Substitutions in a minibinder designed against a Chloroflexota lactamase

The starting design was a 66-residue minibinder that sat against a lactamase from Chloroflexota, pairing its second strand with a strand of the target and laying its loops over the neighbouring surface. All structures and binding effects described here were predicted by computation, and none was measured.

Target sequence: MEITWLGHSCFMVKTKQVSLVTDPYDPSLGYPGLKSNANIVTISHSHPGHSYSSGIAGNPKIIHQAGEYEIGGVFIIGLSNFHDADKGNKRGKNLAYIIEMEDVKLCHLGDLGHLPLSKQVEELSIADVLFVPVGGVSTIDARMAAEVVRLLGPKVVIPMHYKTEVVHWLEPLSNFVREMGLREVIPQSKINLTNSNLPEETQVMVLGSSAQQTGQHEDSLHSPKAAQVGDSTESVWTT

Starting binder sequence: MTMILQTPDGRRIVIADLDADDATFPDDDDIEPSDADPDEVIARARSHPRFRDRLAGRPLRVLAAR

Predicted starting complex, target first:
């Protein structure tokens, strides 16, 4: 499968048979409008920075509730949790998704606001690939994200929901890289995964945003250019 | 084809084709009446080649079928 980052918490996951988009954002977040199509869209919660499925072409099946789904050979489990550490009283509910495509189990944590409970760890620890929020403010921060990685034990970790030129109010990716005991992780423009090429030990893989890389660059080794940055009130949209 | 089932603890189970007409799956309050026999829908869901093992031994009721 091929994984690309469209920005914030929005990823494109493609196989030969199916395409899936996670947490599509409204252009009001400050990125250019999404121009992707997909067969399936997953939505972790109803904020405009995570739920703008009408921007995705291709008449996708929209998954925005807890439960178990089999959609055209893709297995998806939506698991309820909270967008804060106060049982949703401040920021509401959040869904984590386990998505199985081509015998690889992806876990997208959405805007997880707390460390998972022991029962949630059991359900989530089956994941091979973890998309984890690291930006703090409205989600778990870098230190808590590193603890989630230790608890869940994925083979691939893809950080998301962190400071960019567009989403400038969040904590920087470098905080998470440091908490993982790494000096630097070079961004990639895409990741190609199979069940046979998964690393034996946990690896942090950083994706460069294709939405921020407007122009001729496909090499993620260069710093991506940010889209026009909105004001500080845009953090309300992404929480 | 779209089938929406539920377990006794309220967990939803959805089986659908990519080309089914519905873009979204209804909430419990939005479920339209179905003429489908619930026993036949459950039997179809239990015989589903990719979901059969996940459903084995789980009590089910039908919320919708198309």
């Amino acid at each position: 499968m091929e994984i690309t980052w469209l920005g914030h918490s929005c990823f494109m996951v493609k196989t030969k048979q199916v395409s899936l988009v996670t947490d599509p954002y409204d252009p009001s977040l400050g990125y250019p409008g999404l121009k992707s199509n997909a067969n399936i869209v997953t939505i972790s919660h109803s904020h405009p920075g995570h739920s703008y499925s009408s921007g995705i072409a291709g008449n996708p099946k929209i998954i925005h509730q807890a439960g178990e789904y089999e959609i055209g050979g893709v297995f998806i489990i939506g698991l309820s949790n909270f967008h804060d550490a106060d049982k949703g009283n401040k920021r509401g509910k959040n869904l984590a998704y386990i998505i199985e495509m081509e015998d690889v189990k992806l876990c997208h944590l959405g805007d997880l606001g707390h460390l998972p409970l022991s029962k949630q760890v059991e359900e989530l620890s089956i994941a091979d690939v973890l998309f984890v929020p690291v930006g703090g403010v409205s989600t778990i921060d870098a230190r808590m994200a590193a603890e989630v990685v230790r608890l869940l034990g994925p083979k691939v970790v893809i950080p998301m929901h962190y400071k960019t030129e567009v989403v400038h109010w969040l904590e920087p990716l470098s905080n998470f890289v440091r908490e993982m005991g790494l000096r630097e992780v070079i961004p990639q423009s895409k990741i190609n995964l199979t069940n046979s090429n998964l690393p034996e030990e946990t690896q942090v893989m950083v994706l460069g945003s294709s939405a921020q890389q407007t122009g001729q660059h496909e090499d993620s080794l260069h710093s991506p250019k940010a889209a026009q940055v909105g004001d500080s009130t845009e953090s309300v949209w992404t929480t | 084809m779209t089938m929406i089932l539920q377990t006794p603890d309220g967990r939803r189970i959805v089986i659908a084709d990519l080309d089914a007409d519905d873009a979204t799956f209804p909430d419990d309050d939005d479920i339209e009446p179905s003429d489908a026999d619930p026993d036949e829908v459950i039997a179809r869901a239990r015989s589903h080649p990719r979901f059969r093992d996940r459903l084995a031994g789980r009590p089910l009721r039908v919320l919708a079928a198309r």

Binder residues Arg12, Val14 and Ala16 formed backbone hydrogen bonds along target Glu68, Glu70 and Gly72. In the following loop, binder Leu18 nestled among target Val18, Asn39, Ile40, Ile71 and Gly72, and binder Phe25 rested on target Lys61, Tyr69 and Ile71. The backbone between them bonded to target Lys61 and Ile62. Binder Arg11, Arg54 and Arg58 made salt bridges with an acidic patch comprising target Glu68, Glu100 and Glu123.

The predicted verdict on D22N/R54I was essentially unchanged binding, and the starting design was retained. Binder Asp22 had hydrogen-bonded through its backbone to target Lys61, which Asn22 only grazed. In another loop, binder Arg54 had lain against target Phe75 and paired with Glu100, whereas Ile54 merely brushed target Glu68. The salt bridges from binder Arg11 to target Glu123 and from binder Arg58 to target Glu68 also disappeared. The contacts did not explain why these losses cost so little.

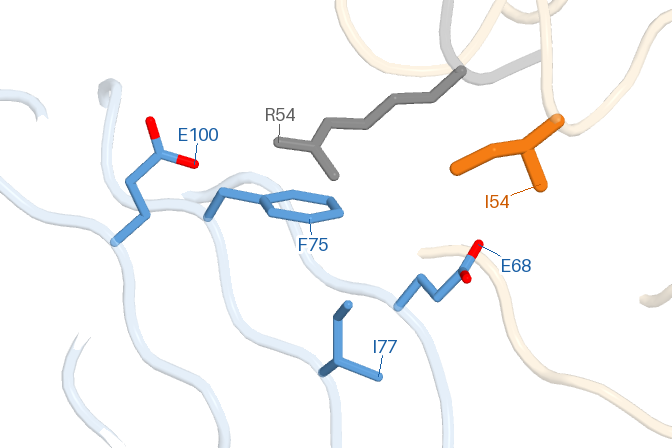
Close-up of binder R54I, with the old side chain in gray, the new one in orange and target Glu68, Phe75, Ile77 and Glu100 in blue. In every panel, a dashed line is a polar contact in that particular model; the description keeps to bonds found in a majority of the models.

When D17N was introduced, computed binding stayed about the same, and the substitution was not kept. Binder Asp17, in a loop, had only marginal contact with target Lys61, and Asn17 was similarly peripheral to target Lys61, Ile71 and Gly72. Elsewhere, binder Phe51 came away from target Glu68. The charge at position 17 appeared to matter little.

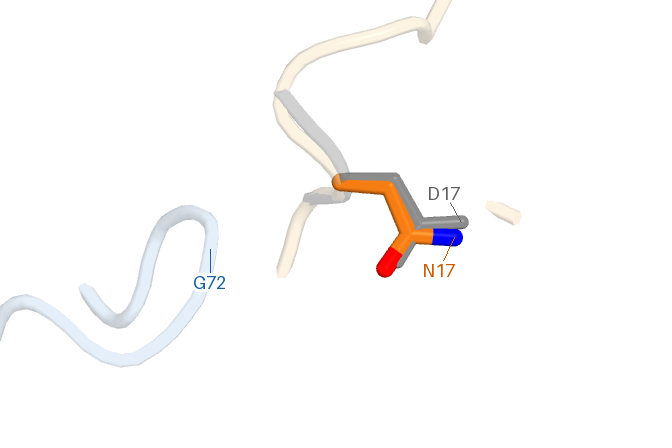
Binder D17N with target Gly72.

For V14T, the call was weaker predicted binding. Binder Val14 lay in the middle of the paired strand, bonding through its backbone to target Glu68 and Glu70 and leaning on Tyr69. The threonine design could not be placed reliably on the target, so its contacts were unknown. Threonine has nearly the shape of valine, which suggested that a hydroxyl was poorly tolerated where a methyl group had been.

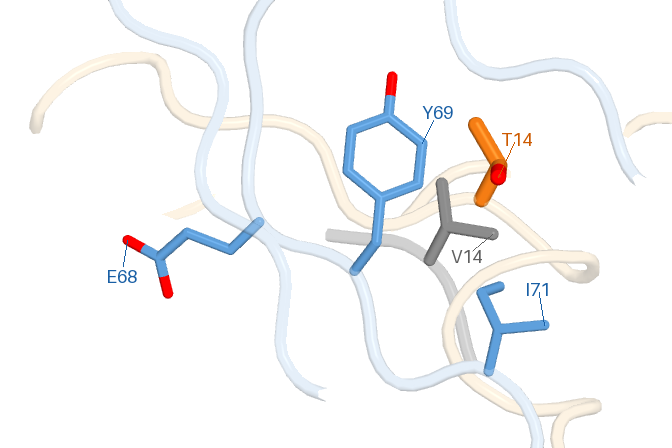
Binder V14T, laid onto the earlier design's pose, with target Glu68, Tyr69 and Ile71.

L18E/F25R was of interest because it greatly impaired modelled binding. Binder Leu18 and Phe25 had covered largely nonpolar surfaces around target Ile71, and with both replaced, no dependable binding arrangement emerged. Burying charged groups there would probably carry a heavy cost in lost hydration, although this design alone could not divide the effect between the substitutions.

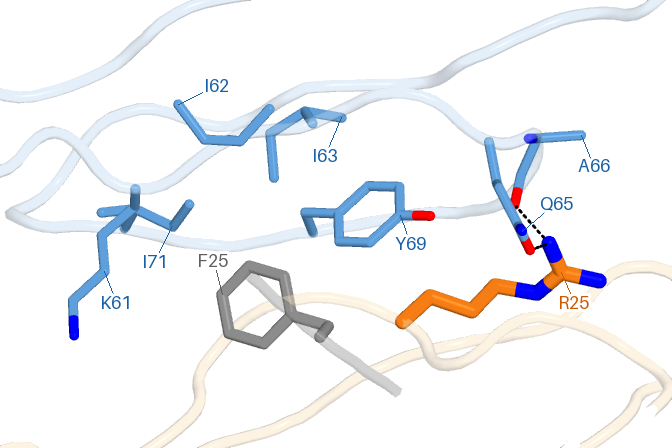
Binder F25R with target Lys61, Ile62, Ile63, Gln65, Ala66, Tyr69 and Ile71.

The A23R design looked like an improvement in the predictions and became the best design so far. Binder Ala23, in the loop, had offered only backbone hydrogen bonding to target Ile62. Arg23 preserved this, while its long side chain lay along target Asn59 and donated a hydrogen bond to that residue's backbone. The added contact apparently outweighed any repulsion from nearby target Lys61.

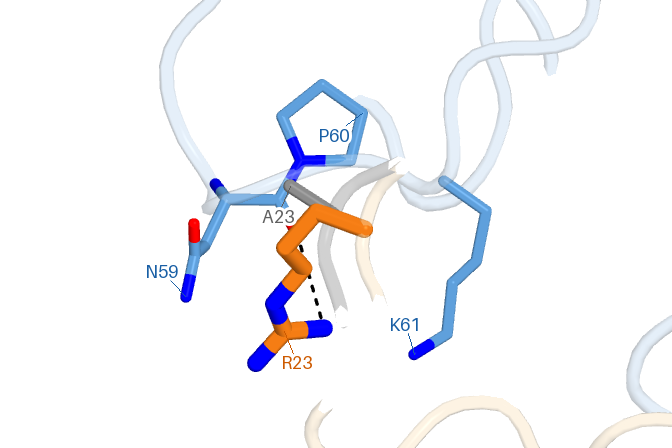
Binder A23R with target Asn59, Pro60 and Lys61.

Versus the best design so far, R23E was predicted to bind worse, so Arg23 stayed. Binder Glu23 held the backbone pairing with target Ile62 but lost the interactions with Asn59, and binder Arg50 no longer touched target Gly73. A negative charge might have seemed suitable near target Lys61, yet no salt bridge formed. A carboxylate cannot donate a hydrogen bond to a backbone carbonyl, which may account for part of the decline.

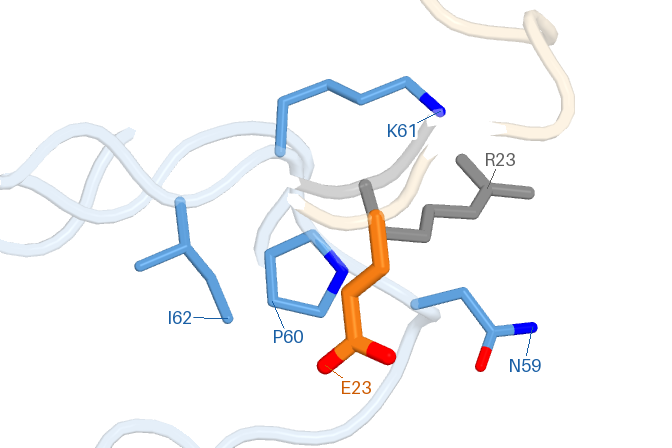
Binder R23E with target Asn59, Pro60, Lys61 and Ile62.

The computed verdict on L18E alone was sharply reduced binding. Binder Glu18 remained against target Gly72 but gave up the leucine's contacts with Val18, Asn39, Ile40 and Ile71. Binder Ala16 also lost its backbone bond to target Gly72, and binder His48 its hold on target Glu70. A new salt bridge from binder Arg50 to that glutamate did not compensate. Leu18 thus appeared to be a hydrophobic anchor that also steadied the end of the paired strand.

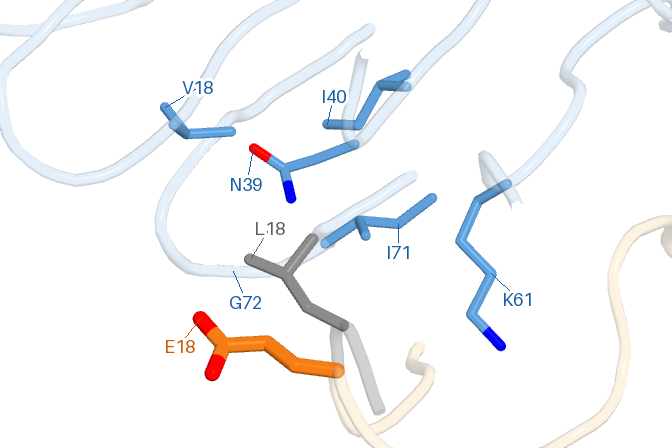
Binder L18E with target Val18, Asn39, Ile40, Lys61, Ile71 and Gly72.

When A20D was introduced, predicted binding was impaired, and the alanine was retained. Binder Ala20 had bonded to target Lys61 through the loop backbone. Asp20 kept that bond and added a salt bridge to the same lysine, so the contacts did not explain the result. One possibility was that the ion pair failed to repay the cost of stripping water from its charges.

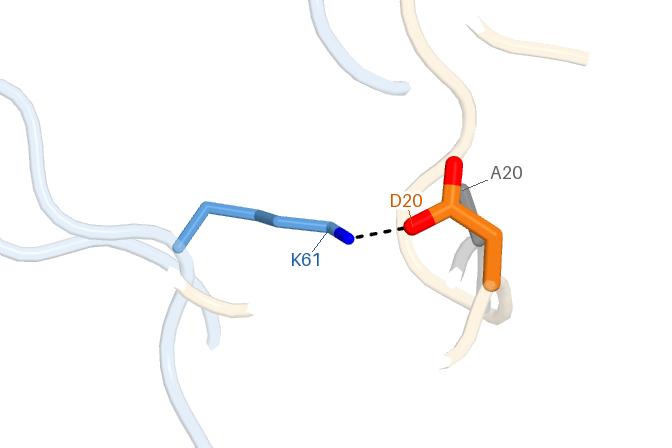
Binder A20D with target Lys61.

For R12K, the call was better modelled binding, and the substitution was carried forward with A23R. Like the arginine, binder Lys12 in the second strand hydrogen-bonded to target Gln65 and paired with the backbone of Glu68. It also settled against target Tyr69. With the charge conserved, the gain plausibly came from a closer fit between the lysine's flexible methylene chain and the aromatic ring.

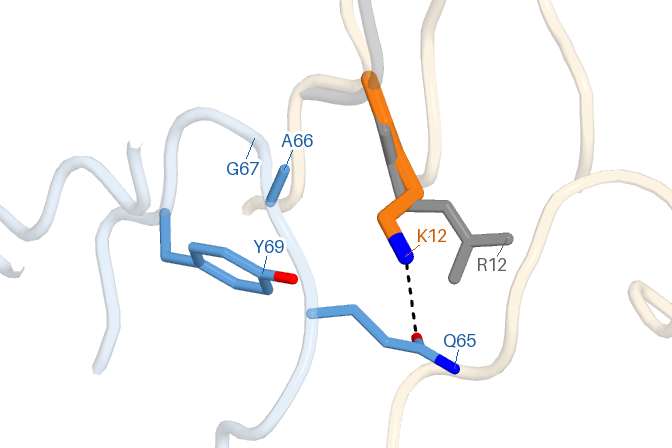
Binder R12K with target Gln65, Ala66, Gly67 and Tyr69.

I13G was notable for a large loss of predicted binding. Binder Ile13, also in the second strand, had rested against target Glu68, whereas the glycine design had no trustworthy position on the target. Isoleucine favors strand conformations, while glycine is flexible and has no side chain to bury. The substitution may therefore have loosened the pairing strand as well as removing a contact.

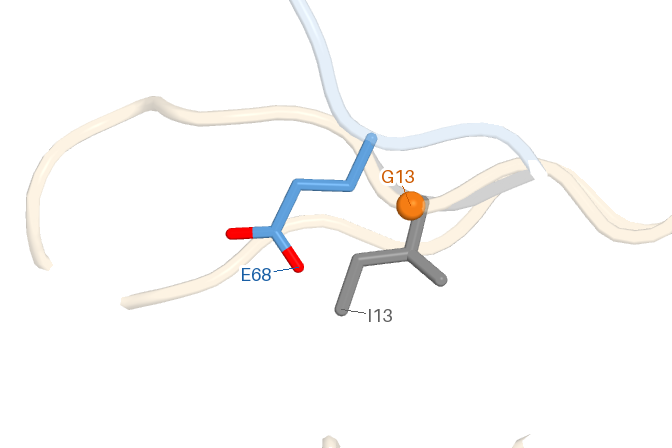
Binder I13G with target Glu68.

The A16F design looked like a long step backward in computed binding. Binder Ala16 had tied the end of the strand to the backbones of target Glu70 and Gly72. Phe16 reached target Lys61, Ile63, Tyr69 and Ile71 but lost the bond to Gly72. Binder Leu18 withdrew from target Asn39 and Ile40, binder Phe25 traded target Lys61 for Gln65, and binder Arg23 gained a bond to the backbone of target Pro60. The bulky ring seemed to win its contacts by displacing the existing anchors.

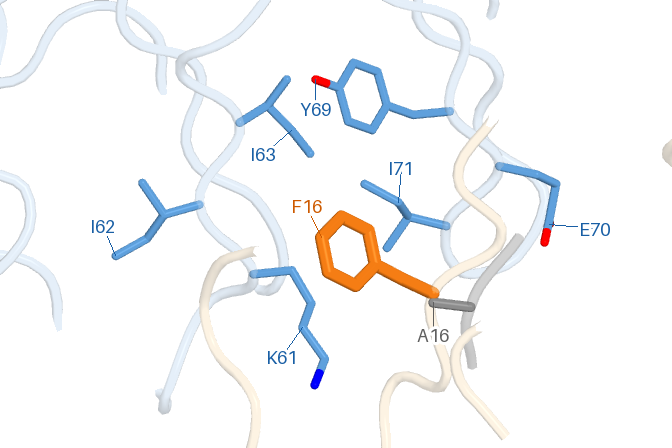
Binder A16F with target Lys61, Ile62, Ile63, Tyr69, Glu70 and Ile71.

Compared with the best design so far, which still carried R12K/A23R, R23L was expected to bind far worse. Binder Leu23 touched target Asn59 and Lys61 but lacked both the arginine's hydrogen bond to Asn59 and the backbone pairing with Ile62. Neighbouring binder Thr24 also left target Ile62. Alanine, arginine and glutamate had all preserved that pairing, so its loss may explain the size of the decline.

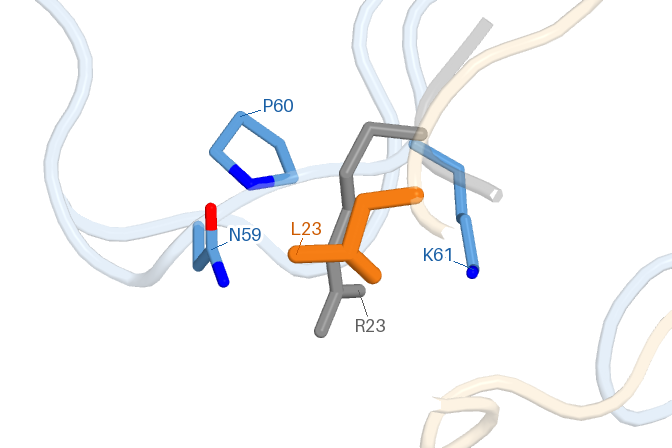
Binder R23L with target Asn59, Pro60 and Lys61.

The predicted verdict on F51I was improved binding, and it joined the retained substitutions. Binder Phe51, in a loop, had spread across target Glu68, Glu70 and Phe75. The smaller Ile51 contacted only Glu70, with which adjacent binder Arg50 now formed a salt bridge. Removing the ring may have let the loop sit more comfortably on this acidic surface.

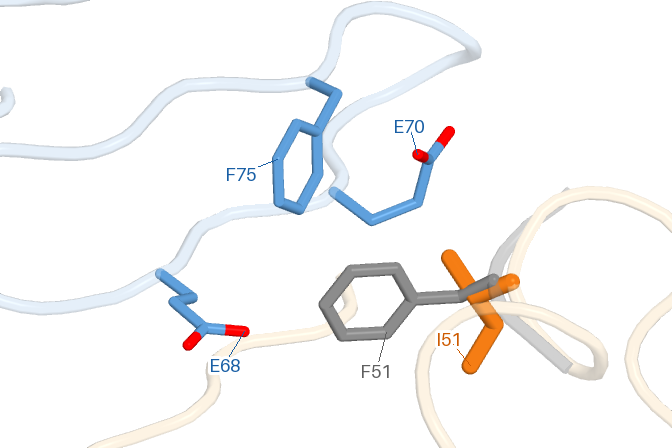
Binder F51I with target Glu68, Glu70 and Phe75.

When Q6K/R11T was introduced, modelled binding improved, and both substitutions were kept. Binder position 6, in the first strand, made no persistent target contact as either residue. In the second strand, binder Thr11 stayed against target Glu68 without the arginine's salt bridge. Binder Lys12 regained a contact with target Tyr69 that had lapsed, and binder Arg23 added a hydrogen bond to target Asn59, while binder Asp27 lost its bond to target Gln65. Threonine's preference for strands may have helped, but neither substitution was tested alone.

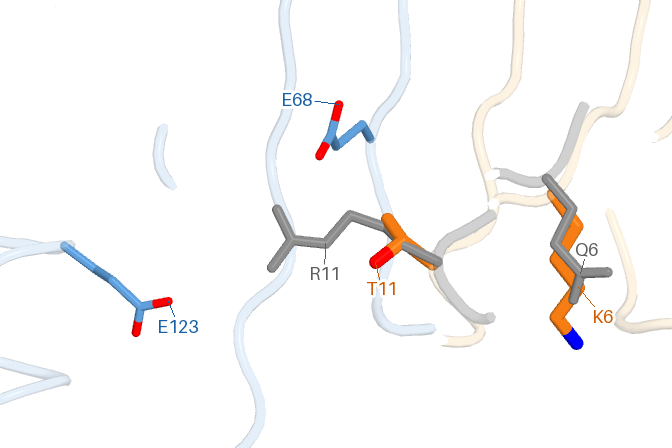
Binder Q6K/R11T with target Glu68 and Glu123.

For L18E/R54Y, the call was far worse predicted binding, and the pair was discarded. Binder Glu18 only skimmed the site that leucine had filled. Binder Tyr54 lay against target Glu68 and hydrogen-bonded to it, in place of the arginine's contacts with Phe75 and Glu100, and binder Lys12 slipped off target Tyr69. L18E had been very damaging by itself and could account for this result, leaving the effect of R54Y unresolved.

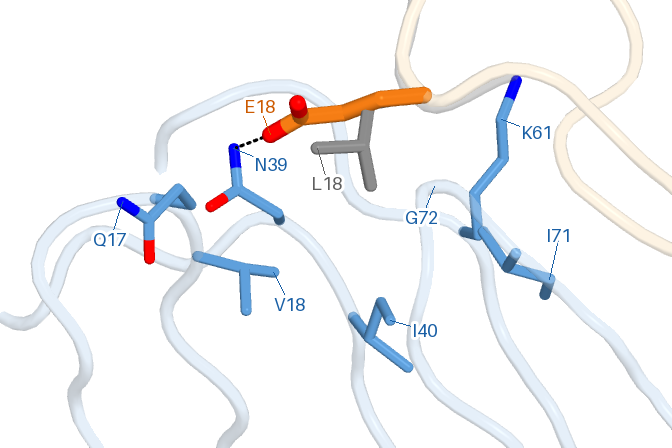
Binder L18E with target Gln17, Val18, Asn39, Ile40, Lys61, Ile71 and Gly72.

The best design overall carried Q6K/R11T/R12K/A23R/F51I. It was predicted to bind far better than the starting design, and its interface was modelled with confidence.

Final binder sequence: MTMILKTPDGTKIVIADLDADDRTFPDDDDIEPSDADPDEVIARARSHPRIRDRLAGRPLRVLAAR

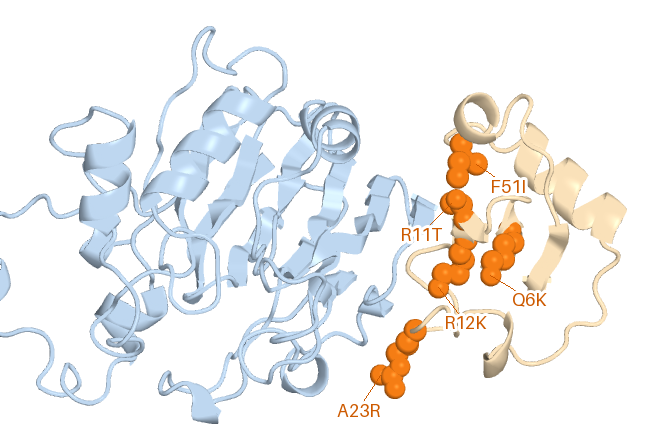
The whole final complex, with the target in pale blue, the binder in pale orange and the side chains that differ from the start as orange spheres.

Taken together, the predictions favored a binder strand paired with target Glu68 through Gly72, bearing lysine at position 12 near target Tyr69, branched nonpolar residues at 13 and 14, and a small residue at 16. In the following loop they favored leucine at 18 in the site around target Val18, Ile40 and Ile71, and arginine at 23, which reached target Asn59 while its backbone stayed paired with Ile62. Binder Phe25 also appeared to be an anchor, though it was never changed alone. Near target Glu70 and Phe75, isoleucine was preferred to phenylalanine at binder position 51, with nearby binder arginines meeting the target's glutamates. Binder Lys6 and Thr11 were supported only as a pair.

The predictions disfavored glycine at binder position 13, a polar group at 14, bulk at 16, acidic residues at 18, 20 or 23, and leucine at 23. Intact backbone pairing and hydrophobic anchoring were better guides to predicted binding than the gain or loss of a salt bridge.